# Mutations in an antibody Fv directed at a Rhodobacterales Hpt domain-containing protein

Target sequence: MDEVVEQVAILSPSETPGLDPERLAELYARLGARDGENMVCRAMEELACRLGQADRFYEEGDLAQMRKCTRALGAIAGEIGMTGLSRIAIDVVQCIDDGDAVALAATLARLARIGEGSLYAVWDLQDLSV

Starting Fv: VH: QVQLQESGPGLVKPSETLSLTCTVSGFSLRFSFLHWVRQAPGKGLEWLGVIHSGGPTKYNTPFTSRLTISVDTSKNQFSLKLSSVTAADTAVYYCARSEDDYLAHWGQGTLVTVSS VL: EIVLTQSPDFQSVTPKEKVTITCRASQSVSSNLHWYQQKPDQSPKLLIKHANQLQSGIPSRFSGSGSGTDFTLTINSLEAEDAATYYCQQSDIGILTFGQGTKLEIK

The two are predicted to dock like this:
Amino acid sequence: MDEVVEQVAILSPSETPGLDPERLAELYARLGARDGENMVCRAMEELACRLGQADRFYEEGDLAQMRKCTRALGAIAGEIGMTGLSRIAIDVVQCIDDGDAVALAATLARLARIGEGSLYAVWDLQDLSV
Amino acid sequence: QVQLQESGPGLVKPSETLSLTCTVSGFSLRFSFLHWVRQAPGKGLEWLGVIHSGGPTKYNTPFTSRLTISVDTSKNQFSLKLSSVTAADTAVYYCARSEDDYLAHWGQGTLVTVSS
Amino acid sequence: EIVLTQSPDFQSVTPKEKVTITCRASQSVSSNLHWYQQKPDQSPKLLIKHANQLQSGIPSRFSGSGSGTDFTLTINSLEAEDAATYYCQQSDIGILTFGQGTKLEIK
Repeated sequence: MDEVVEQVAILSPSETPGLDPERLAELYARLGARDGENMVCRAMEELACRLGQADRFYEEGDLAQMRKCTRALGAIAGEIGMTGLSRIAIDVVQCIDDGDAVALAATLARLARIGEGSLYAVWDLQDLSV
Repeated sequence: QVQLQESGPGLVKPSETLSLTCTVSGFSLRFSFLHWVRQAPGKGLEWLGVIHSGGPTKYNTPFTSRLTISVDTSKNQFSLKLSSVTAADTAVYYCARSEDDYLAHWGQGTLVTVSS
Repeated sequence: EIVLTQSPDFQSVTPKEKVTITCRASQSVSSNLHWYQQKPDQSPKLLIKHANQLQSGIPSRFSGSGSGTDFTLTINSLEAEDAATYYCQQSDIGILTFGQGTKLEIK
């Protein structure tokens, strides 16, 4: 059985935006399974912290800290294959830079929703019930 | 100001279920990794388990058959249930929130005594 | 499963002295080793994260070092308020373990 054929047989368009299985596979190939899983676990906890901080800075009106936090979130998300989340983080930063309060509120809500979904999806892939 | 506060009965009878609640404020429960840790009197810290607010859990191996951790984001609470308790489960129980892979914020702890 | 072993279990110490506590991991944990202080009747408090990063608000007399399997917590000039139990902690794929603790008493 060809590995490529088996992977294609289970491939479907991802219903969960923001995960790149090829990026995750490359990460695990580079680091090994244990080190890759630990990097992903630590990154997930850092992402969760920064998602909460971005909400908090927004509520406080601290757009400068929100901008820094969201850029860092986007970089970490990209490293672990959360490419959809990373892209939305870029959009939030752009909304801050444009001074568009309405777009910022809407895009932040999207960041939070996709962020939550992405964290759940990665937890599920790691088989955390073992 | 990040705060966590444990609550629940201080006395539980053997063979019953120990049930605790941690009420949180100053951070979004929606994006949190939340832990229970206990400490028997005069003993060290024992990690019990973690929950992500979306529901997935991991439990310390000795507790996998008895322990349930759950979260209610609408109430800013997460909970611990430990079934079939014995005197060995007498401890101070802490709730905590991790950042990265360390426990940055702790509740003040609540003593639970298992006794007839 | 990763086991953390601290040394010593107990130490009686003199104020102003340098104190060293060690933590040895059964497998490499890279730099993902953290230190906590617990004073009597209090919850634990984070001191050092990622082997050597001092937590905000912690006095600079505390420092950490090490990587892999061997880690050290140092108190460079002990103060009376540092009488406490100290724990190391690691995380492996979301599973946390603590060392057994090191109790410091003031002589």

The site lay on helices of the target, an Hpt domain-containing protein from Rhodobacterales. It combined a polar stretch (R34, E37, N38, R42, E45, E46) with a largely hydrophobic surface (M44, A48, L51, A112, L119, Y120, W123). VL and CDR-H3 faced the polar stretch, while CDR-H1 and CDR-H2 covered the hydrophobic surface.

All structures and binding changes were predicted computationally, and none was measured. Numbering is sequential along each chain. Antibody residues carry the prefix VH or VL, and unprefixed residues belong to the target.

## VH K58R

VH K58, in CDR-H2, had no stable contact with the target and was changed to arginine. Predicted binding was far weaker than for the starting Fv, which remained the working design. The mutant could not be placed reliably on the target, so no contacts explained the cost of this conservative change.

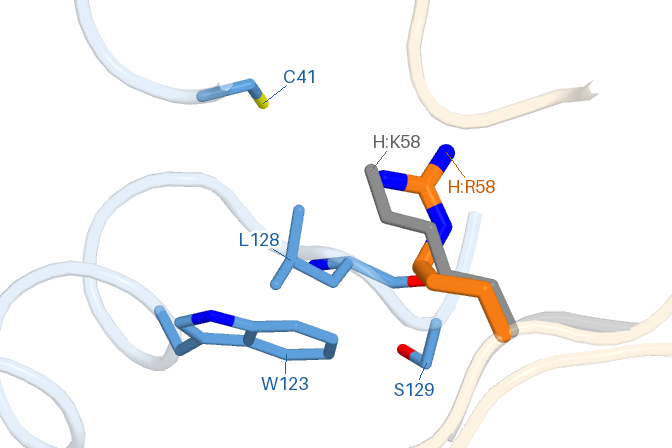
VH K58R overlaid on the earlier pose, with the old side chain in gray, the new one in orange and target C41, W123, L128 and S129 in blue. Each close-up shows one of several predicted models, with close polar atoms joined by dashes; the description keeps to bonds found in a majority of the models.

## VL S91A

Alanine replaced VL S91, a CDR-L3 residue that only grazed N38. This mutant came out ahead in the prediction and became the working design. The alanine was just as marginal a contact, although a backbone hydrogen bond appeared between VH D100 and E45. Removing the hydroxyl may have helped indirectly, by letting the neighboring loops settle differently.

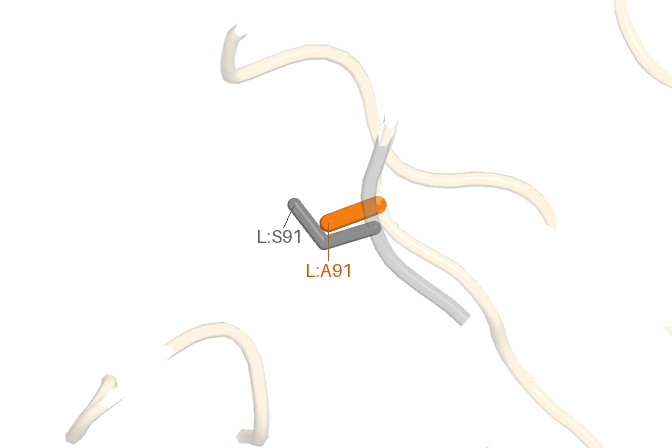
VL S91A, with no target residue near enough to be drawn.

## VH S98E

VH S98 in CDR-H3, which hydrogen-bonded to E45, was mutated to glutamate. Predicted affinity was much lower, and the serine was kept. No dependable model of the complex emerged. The likely cause was that a longer, negative side chain had replaced a small hydrogen-bond donor beside a target carboxylate.

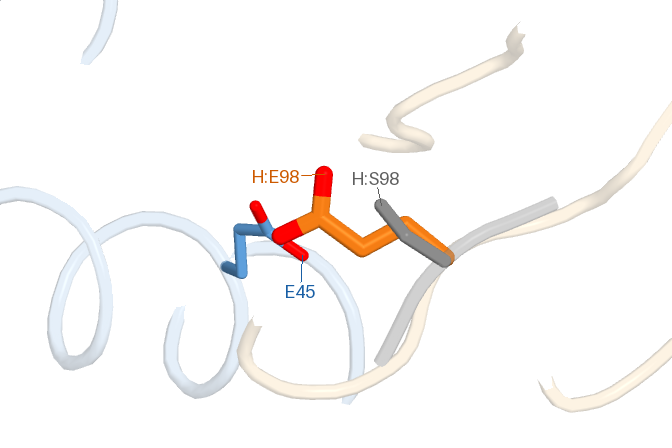
VH S98E overlaid on the earlier pose, with target E45.

## VH D100S

VH D100 lay against R42 in a salt bridge and made a backbone hydrogen bond to E45, but it also sat near the like charge of E46. Changing it to serine gave far stronger predicted binding, and the mutation was carried forward.

VH S100 packed against E46 and hydrogen-bonded to it. Nearby, VH E99 gained contact with C49, VH D101 lost both a backbone hydrogen bond and an unfavorable charge pairing with E45, and VL N32 lost a hydrogen bond to R42. Turning repulsion at E46 into a hydrogen bond probably outweighed the lost salt bridge.

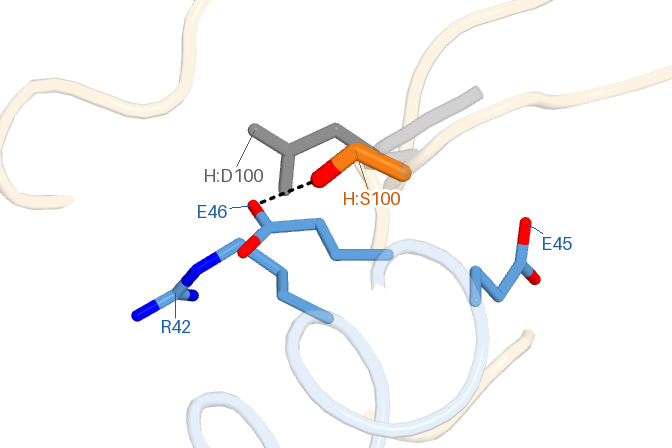
VH D100S with target R42, E45 and E46.

## VL N32H

In CDR-L1, VL N32 rested against R42 and was exchanged for histidine. Predicted affinity was essentially unchanged, so the asparagine stayed. Histidine preserved the packing and added a hydrogen bond to R42, which perhaps did little more than replace a bond to water.

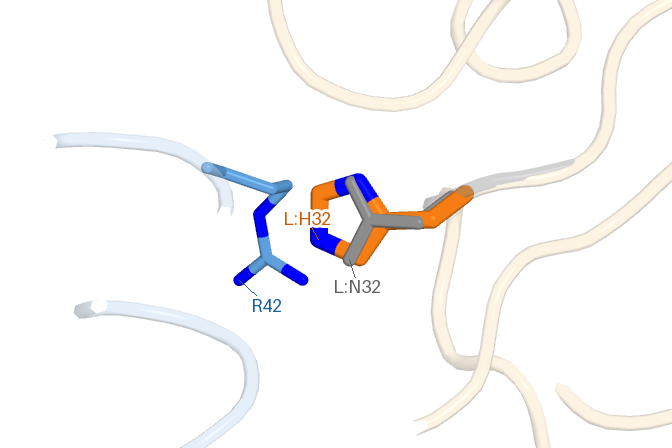
VL N32H with target R42.

## VL I93R

Arginine was substituted for VL I93, which touched E37 and N38 and formed a backbone hydrogen bond with N38. The mutant came out level in the prediction and was not adopted. It kept the backbone bond and the E37 contact, adding a salt bridge there, but no longer packed against N38. The cost of desolvating and ordering a flexible, charged side chain may have offset the new ion pair.

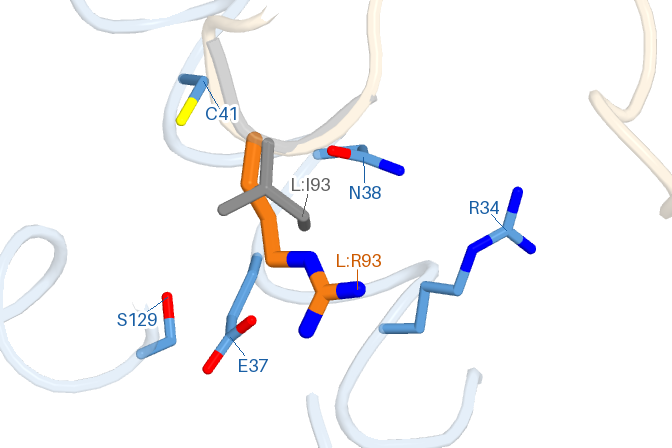
VL I93R with target R34, E37, N38, C41 and S129.

## VH D101W

VH D101, which leaned on R42 from CDR-H3, was mutated to tryptophan. The change was expected to hurt binding badly and was discarded. The indole contacted C41, R42, E45 and W123 and hydrogen-bonded to the C41 backbone, while VH V50 and VH P56 gained contacts around W123. However, VH E99 lost its packing on C49, and VH S100 its packing on E46. The bulky ring probably displaced CDR-H3, at a cost that the added contacts did not repay.

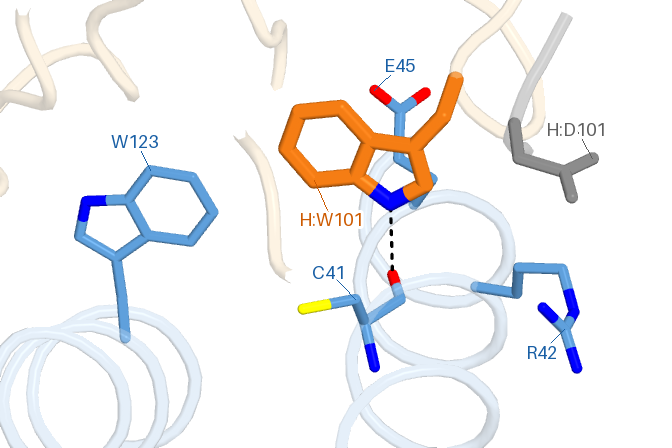
VH D101W with target C41, R42, E45 and W123.

## VL A91S

VL A91, still scarcely in contact with N38, was reverted to serine, now in the presence of VH S100. The revertant came out behind in the prediction, and alanine was retained. Serine made the same glancing contact, so the interface did not explain the difference, but the preference for alanine held in both backgrounds.

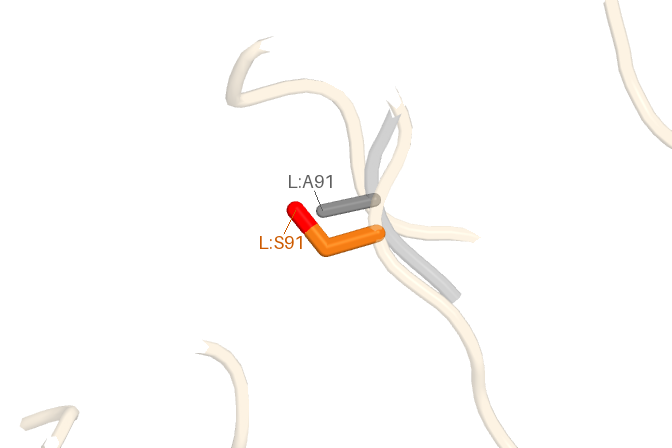
VL A91S, with no target residue close enough to be shown.

## VH P56L

Leucine took the place of VH P56, a CDR-H2 residue lying against W123. Predicted binding was about the same, and the working design kept its proline. Leucine reached Y120 and D124 as well as W123, and VH V50 also met W123. The wider packing may have been balanced by the loss of proline's rigidity.

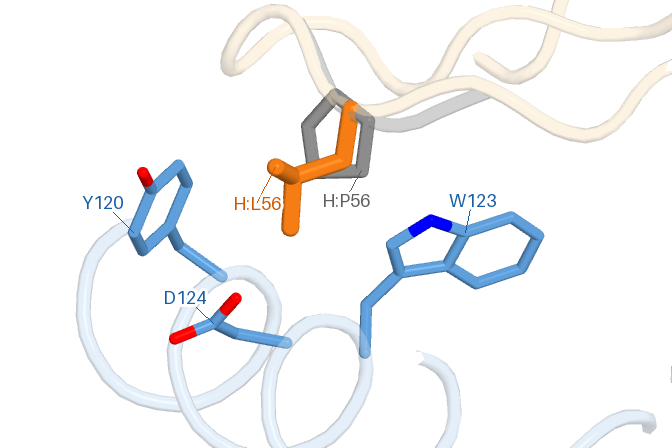
VH P56L with target Y120, W123 and D124.

## VL D92Y

VL D92 in CDR-L3 formed a salt bridge with R34 and a hydrogen bond with N38. With tyrosine there, predicted affinity was lower, and the mutant was set aside. Tyrosine packed against R34 and N38 and hydrogen-bonded to D35 and to the backbone of R34 and D35, while VH D101 gained a salt bridge with R42. The R34 salt bridge was gone, however, as were the VL S28 backbone bond to R34, the VH S98 bond to E45 and the VH S100 packing on E46. These losses apparently mattered more than the gains.

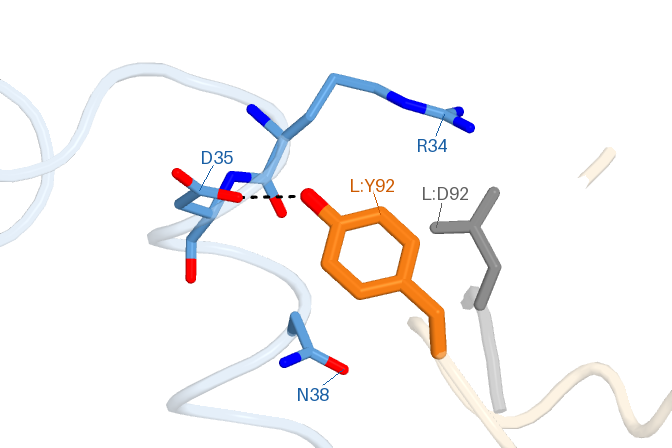
VL D92Y with target R34, D35 and N38.

## VH S100G

VH S100, which contacted E46 and hydrogen-bonded to it, was trimmed to glycine. Predicted binding weakened, so serine remained. Glycine only brushed R42 and E45 and did not engage E46. This suggested that serine offered more than the absence of a negative charge, although added loop flexibility could also have counted against glycine.

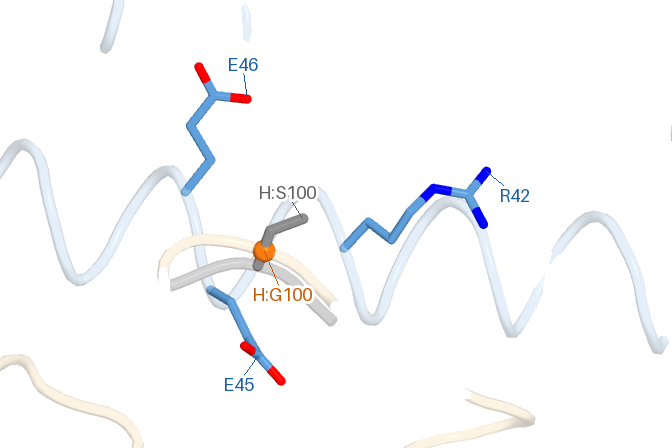
VH S100G with target R42, E45 and E46.

## VL D92W

VL D92, the partner of R34 and N38, was next replaced with tryptophan. This mutant fell far behind the working design in the prediction and was dropped. The ring lay against R34, D35 and N38 but reproduced neither the salt bridge nor the hydrogen bond. Elsewhere, VL Q27 gained a hydrogen bond to R34 and VL N32 to R42, whereas VH S98 lost its bond to E45 and VH D101 its contact with R42. Both aromatic mutants pointed to a need for a compact, acidic residue here.

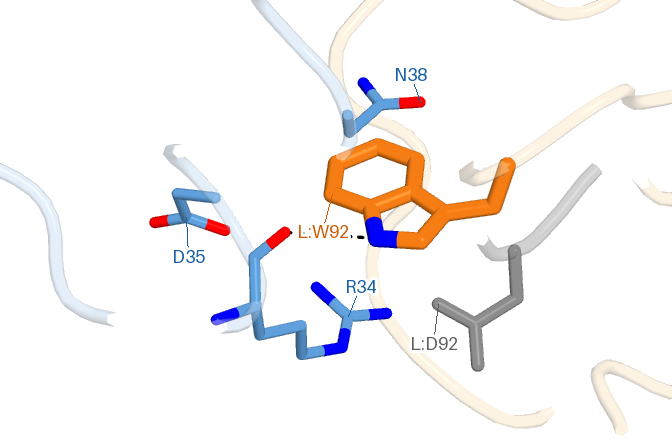
VL D92W with target R34, D35 and N38.

## VL I93F

Phenylalanine was introduced at VL I93, which sat against E37 and N38. The mutation was expected neither to help nor to hurt and was not retained. The ring packed against R34 and E37, and the backbone hydrogen bond to N38 persisted. It seemed to trade one contact for another of similar value.

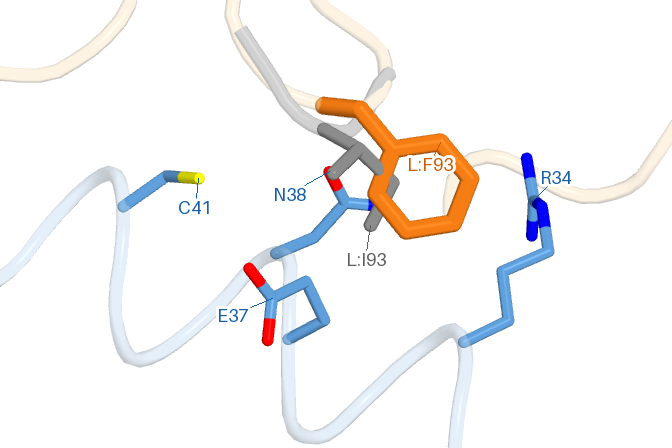
VL I93F with target R34, E37, N38 and C41.

## VH F27H

VH F27 in CDR-H1, which made only faint contact with R56, was changed to histidine. Predicted affinity hardly moved, leaving the working design as it was. Histidine touched G52, while VH R30 lost its packing against E116, and these small shifts may have cancelled out.

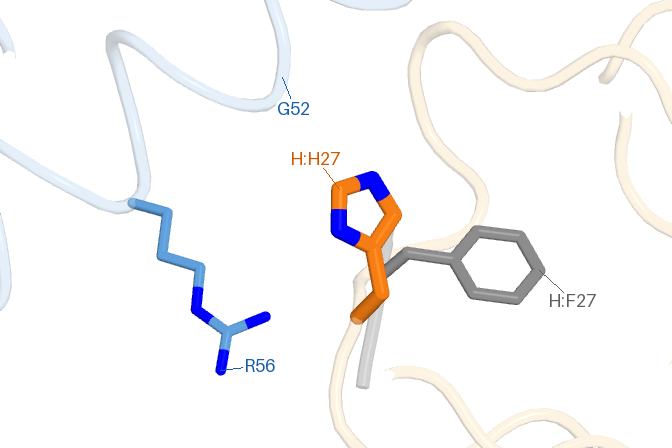
VH F27H with target G52 and R56.

## VL I93L

VL I93, in contact with E37 and N38, was swapped for its isomer leucine. The prediction showed no clear difference, and isoleucine stayed. Leucine kept the E37 contact and the backbone bond to N38, and VH E99 gained a main-chain hydrogen bond with E46. Every residue tried at VL position 93 preserved the N38 bond, which probably explained its tolerance.

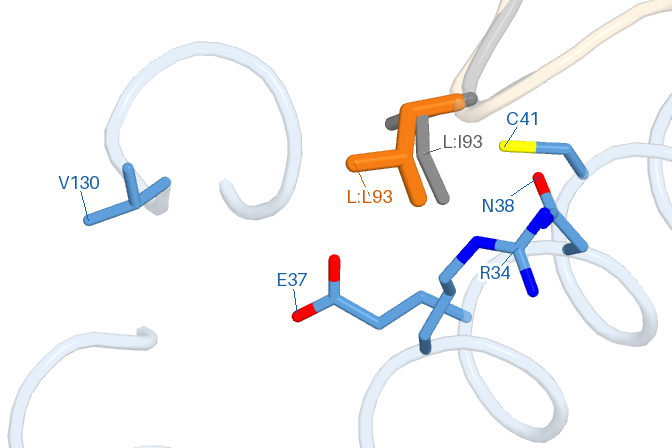
VL I93L with target R34, E37, N38, C41 and V130.

## VH H52F

VH H52 in CDR-H2, which packed against W123, was mutated to phenylalanine. Predicted affinity was higher, and the mutant became the working design. The new ring contacted L119 and Y120 in addition to W123. A nonpolar aromatic probably suited this hydrophobic patch better than the smaller, polar imidazole.

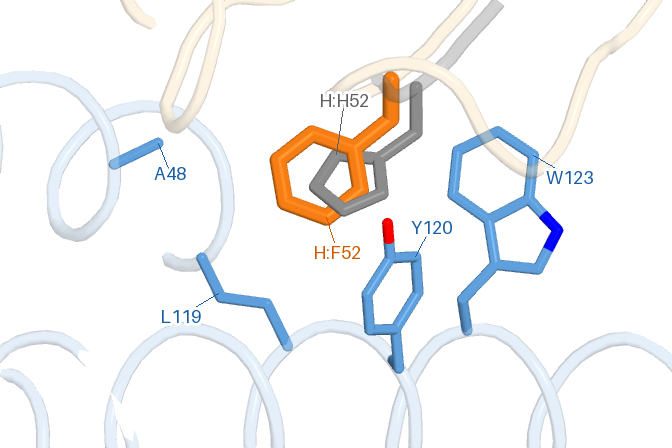
VH H52F with target A48, L119, Y120 and W123.

## VL S91A, VH D100S and VH H52F combined

The best design carried these three mutations. Its predicted binding was far stronger than that of the starting Fv, and its interface was modelled with confidence.

Final Fv: VH: QVQLQESGPGLVKPSETLSLTCTVSGFSLRFSFLHWVRQAPGKGLEWLGVIFSGGPTKYNTPFTSRLTISVDTSKNQFSLKLSSVTAADTAVYYCARSESDYLAHWGQGTLVTVSS VL: EIVLTQSPDFQSVTPKEKVTITCRASQSVSSNLHWYQQKPDQSPKLLIKHANQLQSGIPSRFSGSGSGTDFTLTINSLEAEDAATYYCQQADIGILTFGQGTKLEIK

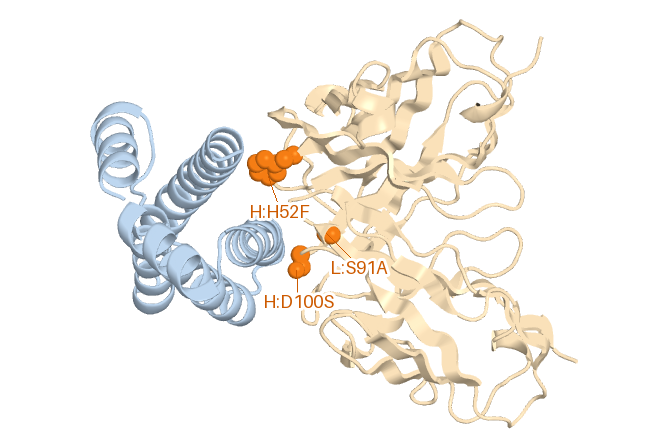
The whole final complex, with the target in pale blue, the Fv in pale orange and the side chains that differ from the start as orange spheres.

## What the predictions favored

On the hydrophobic surface, the predictions favored a nonpolar aromatic at VH position 52, against L119, Y120 and W123. VH F31 covered A48, L51 and A112, VH F33 covered M44, A48 and W123, and VH R30 paired with E116, although none of those three was varied.

Along the polar stretch, they favored small, chemically matched side chains: the hydroxyls of VH S98 and VH S100 for E45 and E46, and the carboxylate of VL D92 for R34 and N38. Alanine was preferred to serine at VL position 91, and lysine to arginine at VH position 58, for reasons the contacts left unclear. VL positions 32 and 93 and VH positions 27 and 56 accepted the substitutions tried without predicted gain.

The predictions disfavored acidic residues at VH positions 98 and 100, glycine at VH position 100, and large aromatics at VH position 101 or VL position 92, where new contacts came at the expense of existing ones.